The target is an EthD domain-containing protein from Pseudomonadota.

Target sequence: MILVSVMYPGGADAQPFDLDYYLKHHMPLVRERWSSMGLEKAEVVKASGTPDGSPAPFQVIALLTFRSLDDFKQAGAAHGKEIFGDIPNFFKGQPVVQINEPQSF

Starting nanobody, numbered sequentially along the chain: QVQLQESGGGLVQAGGSLRLSCAASGNIRKFAQIGWYRQAPGKEREFVAGIFLGLFEDYADSVKGRFTISRDNAKNTVYLQMNSLKPEDTAVYYCAVSTRFGGPFGDGADYWGQGTQVTVSS

In silico complex, binder last:
């Protein structure tokens, strides 16, 4: 099981983020294309601040749980150009993408 | 500014193999998309193979199962292994990169190499 973090830079120089488009169009597209390809959970969070009041480094983060790295690779190969190609419709910058292994404690 | 230099082209008999290389002047992990296109005489340039986010491989239907794209981050190089070559694969092969998600790949790639000729004789 892996967690893919898609993190959209925030802060003073950040590009605008169209959250309404993201929630109404982009994330439904992601779910429609990838739910049958090992996507088990998709969550979106919006920055509300930082403990010391400094600007949040990321204004929006999507957290995508895939059954396996191989499933994520196949999902991306099948639909990645469409899904990542939609980004300019809601964000003119570049997201940071990180692949994580959940840990137990 | 990124510079791309292809090598490894040449003349090969049908059924043979070639390995193309694309050396980049910058760190290839910074590219959102990197891939290969080809243009045969009198035809439009067409997508051949690409790597997306460093993980997702995509291939044109005409080359699936015969061509393999790969990369070597230590050498800052992308490869196209071409097996079972056919005369129809004869073209100039171009390496191309985009530094942006969602940018047009092909006509709209940010940087293109100069191309390397592949000629497959029957």
């Amino acid at each position: 099981m892996i967690l893919v973090s898609v993190m959209y830079p925030g802060g003073a120089d950040a590009q605008p983020f169209d959250l309404d488009y993201y929630l109404k169009h982009h994330m439904p597209l992601v779910r429609e294309r990838w739910s049958s390809m090992g996507l088990e959970k998709a969550e979106v969070v919006k920055a509300s601040g930082t403990p010391d009041g400094s600007p949040a480094p990321f204004q929006v983060i999507a957290l995508l749980t895939f059954r396996s790295l191989d499933d994520f690779k196949q999902a991306g190969a099948a639909h990645g150009k469409e899904i990542f190609g939609d980004i300019p419709n809601f964000f003119k910058g570049q997201p940071v993408v990180q692949i994580n292994e959940p840990q137990s404690f | 500014q990124v510079q791309l230099q292809e090598s490894g082209g040449g003349l090969v008999q049908a059924g043979g193999s070639l390995r193309l290389s694309c050396a980049a002047s910058g760190n290839i992990r910074k590219f959102a998309q990197i891939g290969w296109y080809r243009q045969a005489p009198g035809k439009e340039r067409e997508f051949v193979a690409g790597i997306f986010l460093g993980l997702f491989e995509d291939y044109a239907d005409s080359v699936k199962g015969r061509f393999t794209i790969s990369r070597d981050n230590a050498k800052n190089t992308v490869y196209l292994q071409m097996n079972s070559l056919k005369p129809e694969d004869t073209a100039v092969y171009y390496c191309a990169v985009s530094t942006r998600f969602g940018g047009p790949f092909g006509d709209g790639a940010d940087y293109w190499g100069q191309g390397t000729q592949v000629t497959v004789s029957s």

All structures and binding effects described here come from computation, not experiment.

## Trial 1: Three CDR3 positions

What happens if the binder changes serine 98 to glutamate, glycine 102 to serine and phenylalanine 105 to tryptophan? Gly102 grazes target Phe84, Gly85 and Pro88, while the other two make no lasting contact.

Result: The changes are predicted to be helpful, and this design becomes the running best. Ser102 and binder Gly103 form backbone hydrogen bonds to target Lys81, and Trp105 rests against it. Binder Leu53 also reaches target Val97, and binder Arg100 bonds to the backbone of target Lys92. Engaging Lys81 may explain the gain, though no single change can be credited.

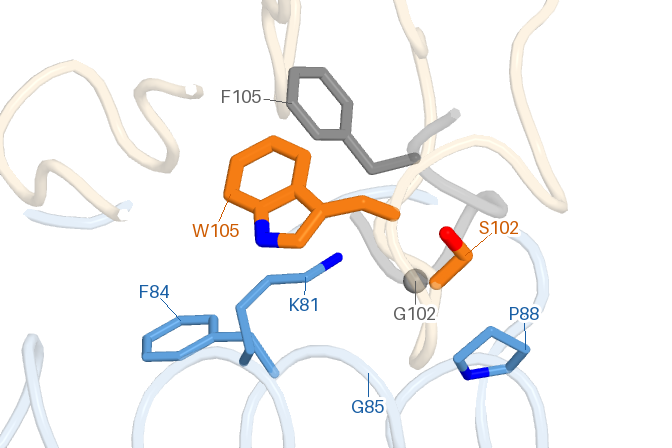
Glycine 102 to serine and phenylalanine 105 to tryptophan, with old side chains gray, new ones orange, and target Lys81, Phe84, Gly85 and Pro88 blue. Dashes in these pictures mark polar contacts in a single prediction; the description keeps to bonds found in a majority of the models.

## Trial 2: Smaller side chains

What about phenylalanine 52 to glutamine, leucine 53 to valine, phenylalanine 56 to alanine and tryptophan 105 to glutamine? On the target, Phe52 touches Gly80 and Lys81, Leu53 meets Phe84 and Val97, Phe56 covers Phe72, Lys73 and Gly76, and Trp105 touches Lys81.

Result: This set is predicted to be very harmful and is dropped. No reliable bound arrangement emerges, probably because so much nonpolar surface disappears at once.

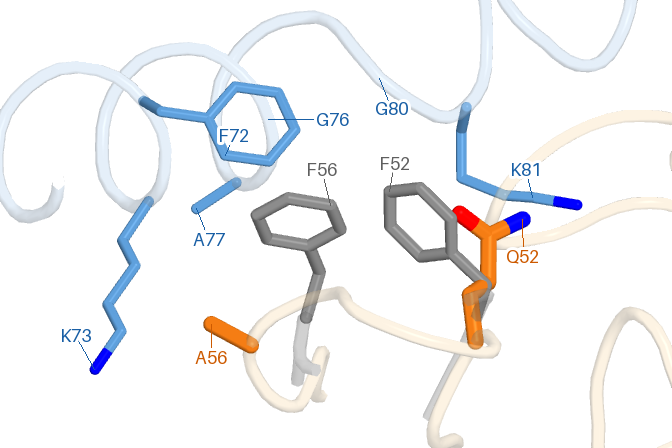
Phenylalanine 56 to alanine and phenylalanine 52 to glutamine, overlaid on the earlier pose beside target Phe72, Lys73, Gly80 and Lys81.

## Trial 3: One change per loop

How does the binder respond to alanine 32 to tyrosine, leucine 53 to phenylalanine and arginine 100 to leucine? Ala32 brushes target Gln94, Leu53 lies against target Phe84 and Val97, and Arg100 bonds to the target backbone at Lys92.

Result: The prediction is harmful, so the running best stays. The binder cannot be placed with confidence. Leucine cannot make arginine's side-chain hydrogen bond, and the new rings may crowd the interface.

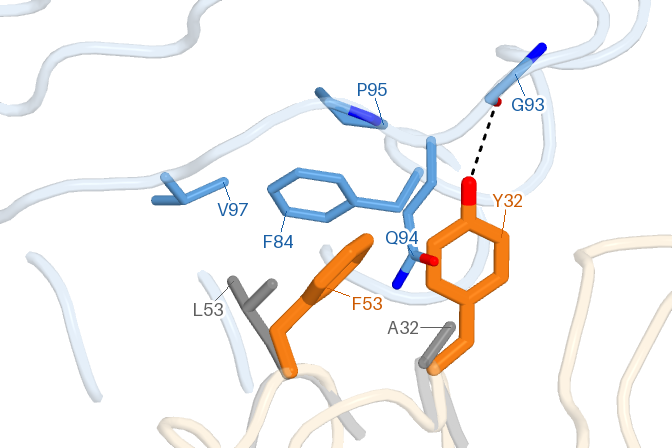
Leucine 53 to phenylalanine and alanine 32 to tyrosine, with target Phe84, Gln94 and Val97.

## Trial 4: Aliphatic and charged residues

What follows from alanine 32 to valine, phenylalanine 52 to leucine, glycine 103 to arginine and proline 104 to aspartate? Ala32 skims target Gln94, and Phe52 contacts target Gly80 and Lys81. Gly103 has a backbone hydrogen bond to that lysine, which Pro104 only grazes.

Result: Together these are predicted to be helpful, and all are carried forward. Val32 settles against target Gln94, and Leu52 against target Gly80 and Phe84. Arg103 forms a salt bridge with target Asp86, and Asp104 a backbone hydrogen bond to target Lys81. Closer packing and charge pairing may both contribute.

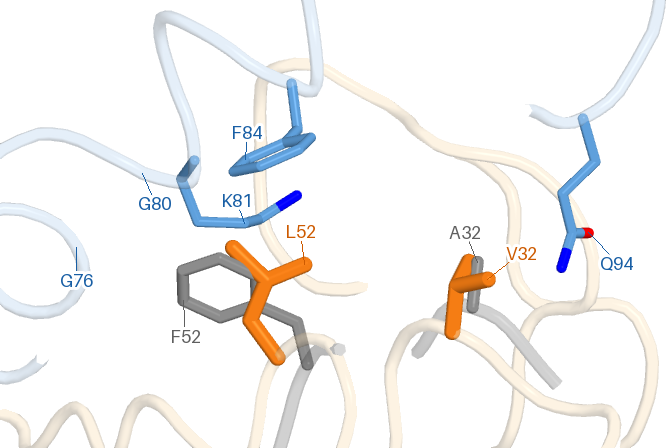
Phenylalanine 52 to leucine and alanine 32 to valine, with target Gly80, Lys81, Phe84 and Gln94.

## Trial 5: Redistributing bulk

What if we combine valine 32 to leucine, leucine 52 to phenylalanine, leucine 55 to tyrosine and arginine 100 to asparagine? Their target partners are Gln94 for Val32, Gly80 and Phe84 for Leu52, Phe72 and Lys73 for Leu55, and the Lys92 backbone for Arg100.

Result: Predicted to be harmful, the combination is set aside. Leu32 keeps its partner and Tyr55 adds target Ile99, but Phe52 trades target Phe84 for Lys81, and Asn100 has no stable contact. The lost hydrogen bond and Phe84 contact may outweigh the additions.

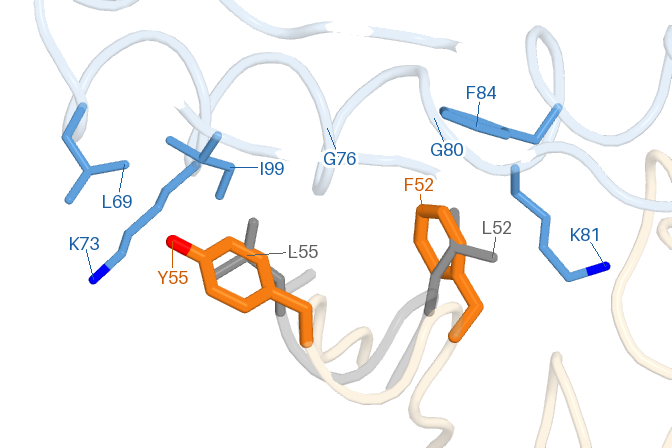
Leucine 55 to tyrosine and leucine 52 to phenylalanine, with target Lys73, Gly80, Lys81, Phe84 and Ile99.

## Trial 6: Position 101

What does phenylalanine 101 to valine do alone? The ring sits among target Phe84, Ile87 and Pro95.

Result: The change is predicted to be harmful, and Phe101 stays. Val101 touches target Phe84 and Gly85 but misses Ile87 and Pro95, while binder Leu52 replaces binder Gln33 against target Lys81. Valine seems too short to span this hydrophobic patch between helix and loop.

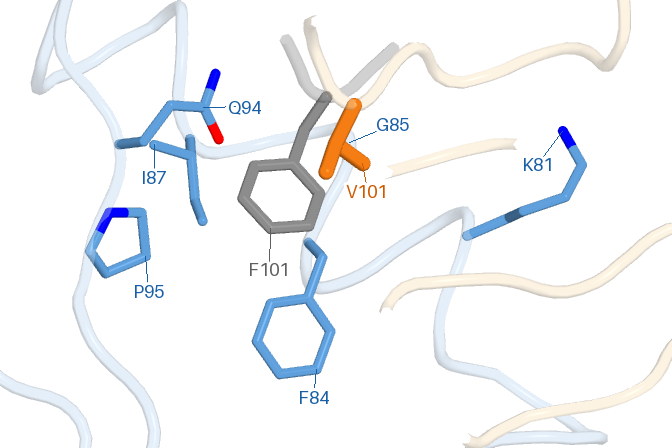
Phenylalanine 101 to valine, with target Phe84, Gly85, Ile87 and Pro95.

## Trial 7: Two isoleucines and a tryptophan

How do leucine 52 to isoleucine, glutamate 57 to isoleucine and arginine 100 to tryptophan fare? Leu52 meets target Gly80 and Phe84, Glu57 brushes target Ala77, and Arg100 bonds to the backbone of target Lys92.

Result: They are predicted to be very harmful and are discarded. Without a trustworthy pose, the cause is uncertain. Tryptophan may fit poorly in arginine's place, or isoleucine's branch near the backbone may disturb packing at 52.

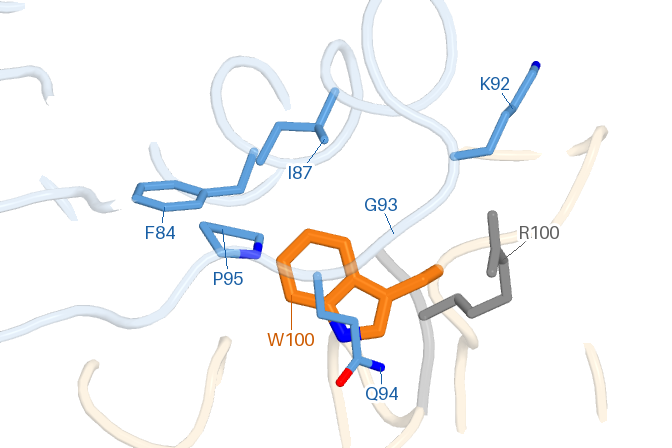
Arginine 100 to tryptophan, with target Lys92, Gly93 and Gln94.

## Trial 8: Position 57

What would you expect from glutamate 57 to proline? The glutamate makes only glancing contact with target Ala77.

Result: Proline is predicted to be helpful and joins the running best. It touches Ala77 just as lightly, so contacts do not explain the gain. Its restricted backbone might steady the neighbouring binder Phe56.

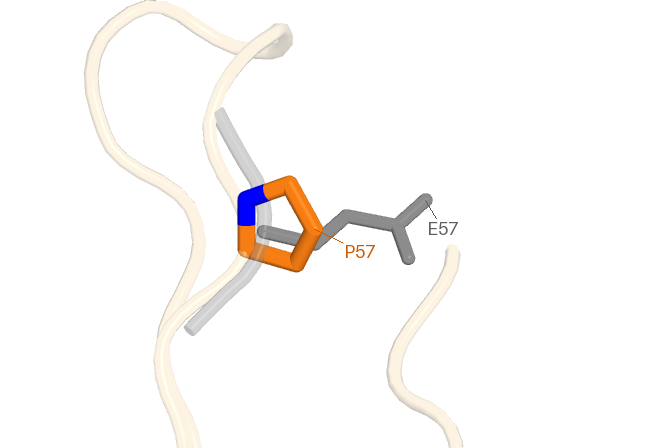
Glutamate 57 to proline, with no target residue near enough to draw.

## Trial 9: Position 99

What is the effect of threonine 99 to tyrosine? Thr99 only just reaches target Gln94.

Result: The change is predicted to be harmless but no improvement, so Thr99 remains. Tyrosine also merely skims Gln94, suggesting that its ring finds little to engage.

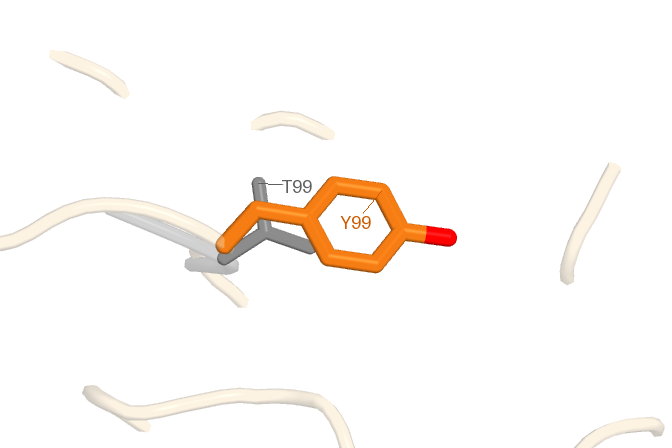
Threonine 99 to tyrosine, with no target residue in drawing range.

## Trial 10: Position 107

And aspartate 107 to glutamate? This CDR3 residue has no persistent target partner.

Result: This is predicted to be harmless, leaving the running best as it is. Glu107 finds no partner either, so the same charge on a longer arm probably matters little.

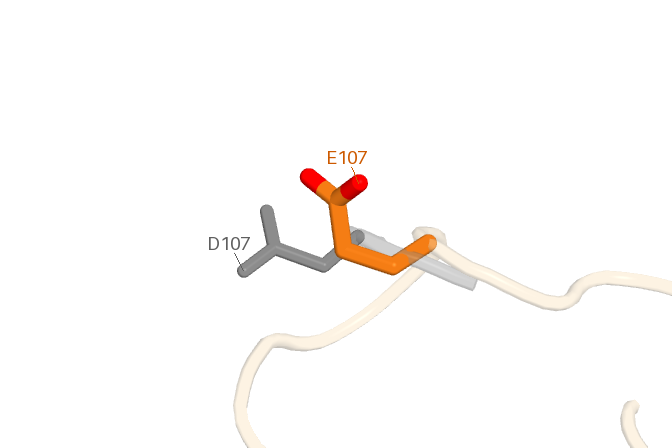
Aspartate 107 to glutamate, with no target residue close enough to show.

## Trial 11: Position 102

What comes of serine 102 to lysine? Ser102 makes a backbone hydrogen bond to target Lys81.

Result: Lysine is predicted to be harmful and is not kept. It only grazes target Gly85 and Pro88, and binder positions 102 and 103 both lose their backbone bonds to Lys81. Binder Leu52 shifts from target Phe84 to Lys81, which also gains a salt bridge with binder Asp58. That bridge apparently cannot make up for the loosened CDR3.

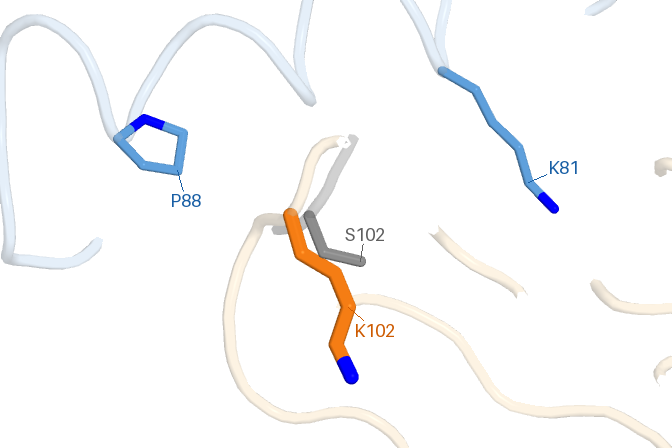
Serine 102 to lysine, with target Lys81 and Pro88.

## Trial 12: Positions 55, 56 and 104

Where do leucine 55 to glycine, phenylalanine 56 to isoleucine and aspartate 104 to leucine lead? In the running best, Leu55 lightly touches target Phe72, Lys73 and Ile99, Phe56 lies on target Phe72, Lys73 and Gly76, and Asp104 brushes target Lys81.

Result: The predicted effect is very harmful, and none is retained. The binder finds no dependable placement. Removing a ring and adding a flexible glycine may undo the CDR2 surface that faces the target helix.

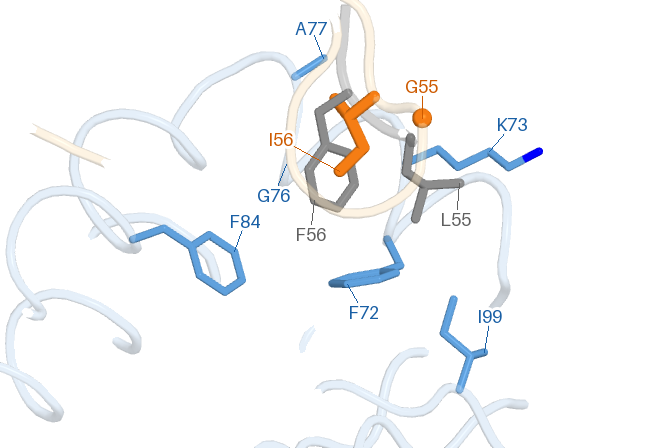
Phenylalanine 56 to isoleucine and leucine 55 to glycine, overlaid on the earlier pose beside target Phe72, Lys73, Gly76 and Ile99.

## Trial 13: Aromatic replacements

What about leucine 55 to phenylalanine, phenylalanine 101 to tyrosine and tryptophan 105 to phenylalanine? Leu55 skims target Phe72, Lys73 and Ile99, Phe101 contacts target Phe84, Ile87, Gln94 and Pro95, and Trp105 leans on target Lys81.

Result: The trio is predicted to be harmful, and the running best stands. On the target, Phe55 adds Leu69, Tyr101 adds Pro88 and Phe105 adds Gly85. Binder Asp58 pairs with target Lys81, and binder Arg103 bonds to target Asn89. Yet binder Ser102 and Arg103 lose their backbone bonds to Lys81, which may matter more than the wider contact.

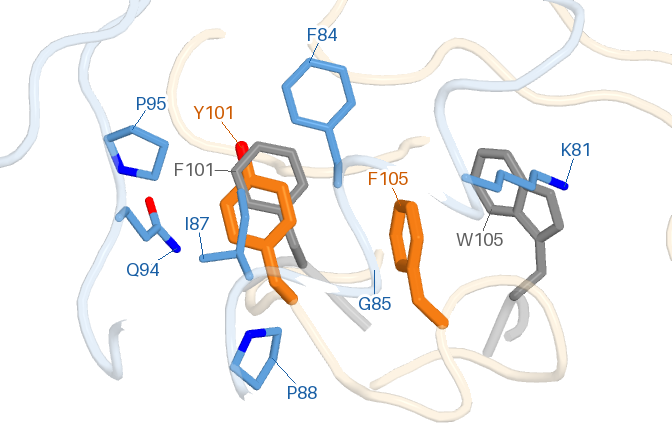
Phenylalanine 101 to tyrosine and tryptophan 105 to phenylalanine, with target Lys81, Phe84, Ile87 and Pro88.

## Trial 14: Positions 52, 56 and 100

How does the design take leucine 52 to aspartate, phenylalanine 56 to valine and arginine 100 to tryptophan? Leu52 rests on target Gly80 and Phe84, and Phe56 on target Phe72, Lys73 and Gly76, while Arg100 bonds to the backbone of target Lys92.

Result: These changes are predicted to be very harmful and are left behind. No convincing complex emerges. Burying a charge against nonpolar surface is a plausible cost, but either other change could also be responsible.

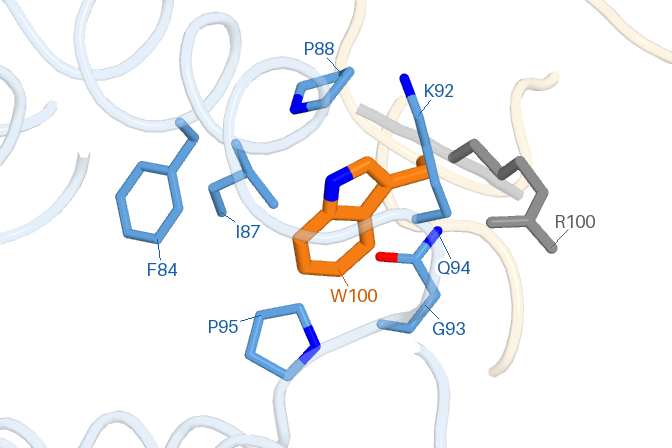
Arginine 100 to tryptophan, overlaid on the earlier pose beside target Lys92, Gly93 and Gln94.

## Trial 15: Position 33

What does glutamine 33 to serine bring? This CDR1 glutamine is in faint contact with target Lys81.

Result: The change is predicted to be helpful and enters the running best. Ser33 has no lasting target contact, but Lys81 gains a salt bridge with binder Glu98 and another hydrogen bond with binder Ser102. Binder Leu52 moves from target Phe84 to Lys81, while binder Arg103 gives up its backbone bond there. The shorter side chain may make room for the lysine to reach Glu98.

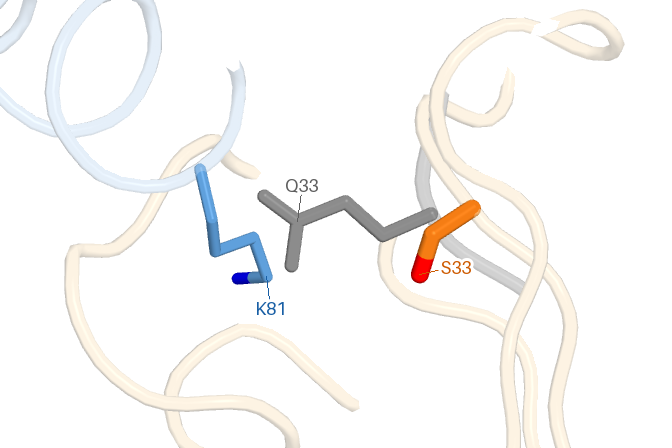
Glutamine 33 to serine, with target Lys81.

## Trial 16: Positions 99, 101 and 102

What happens with threonine 99 to asparagine, phenylalanine 101 to valine and serine 102 to arginine? Thr99 now has a backbone hydrogen bond to target Gln94, Phe101 nestles among target Phe84, Ile87, Gln94 and Pro95, and Ser102 hydrogen-bonds to target Lys81.

Result: The set is predicted to be very harmful and is not adopted. Asn99 and Arg102 keep the backbone bonds, but serine's additional bond disappears. Val101 touches target Lys81, Phe84 and Gly85, leaving the rest of the ring's patch. These losses probably compound, although binder Arg100 regains its bond to target Lys92.

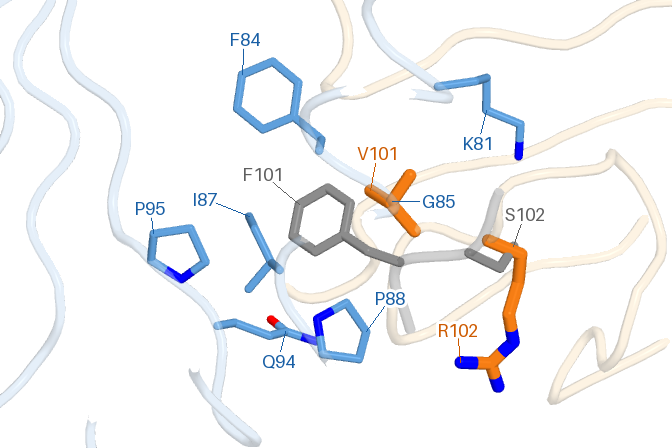
Phenylalanine 101 to valine and serine 102 to arginine, with target Lys81, Phe84, Ile87 and Pro95.

## Trial 17: Position 56

How does phenylalanine 56 to leucine fare alone? The ring covers target Phe72, Lys73, Gly76 and Ala77.

Result: Leucine is predicted to be harmful, so Phe56 stays. Leu56 loses Ala77 and keeps the others, while binder Leu55 gains target Ile99 and binder Phe101 gains target Pro88. A broad, flat ring probably covers this stretch of helix better than a branched chain.

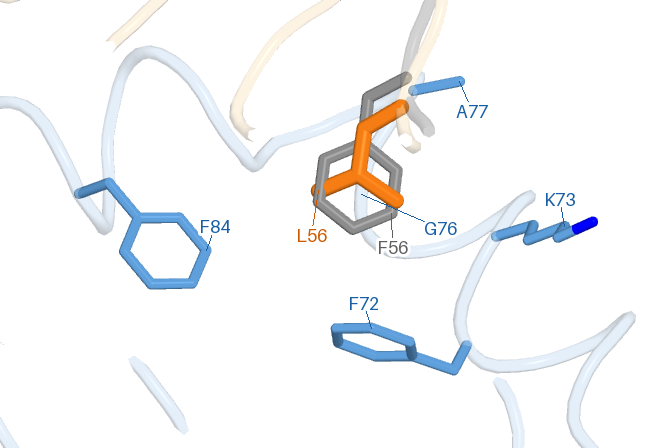
Phenylalanine 56 to leucine, with target Phe72, Lys73, Gly76 and Ala77.

## What does this target want?

The overall best is the design from trial 15, which carries the changes of trials 1, 4, 8 and 15. It is predicted to be far better than the start, with a confidently modelled interface.

Final sequence: QVQLQESGGGLVQAGGSLRLSCAASGNIRKFVSIGWYRQAPGKEREFVAGILLGLFPDYADSVKGRFTISRDNAKNTVYLQMNSLKPEDTAVYYCAVETRFSRDWGDGADYWGQGTQVTVSS

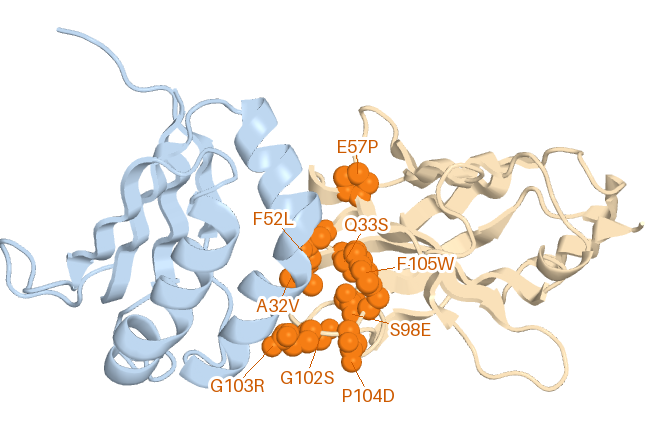
The whole final complex, with the target pale blue, the binder pale orange, and side chains that differ from the start as orange spheres.

The predictions favor two aromatic anchors on the binder: Phe56 on the target helix from Phe72 to Ala77, and Phe101 among target Phe84, Ile87, Gln94 and Pro95. Binder leucines 52, 53 and 55 complete the packing, though these positions change only in combination with others.

They also favor surrounding target Lys81 with an acid at binder position 98, serine at 102 and tryptophan at 105, helped by a small residue at 33. Binder Arg103 supplies a positive charge for nearby target acids, Glu82 in the final model. Proline is favored at binder position 57, while 99 and 107 tolerate the single changes tried.

The predictions argue against aliphatic replacements for either anchor, long basic residues at binder position 102 and, less certainly, replacing binder Arg100. Extra contact that costs the CDR3 loop its hydrogen bonds to target Lys81 is not expected to pay.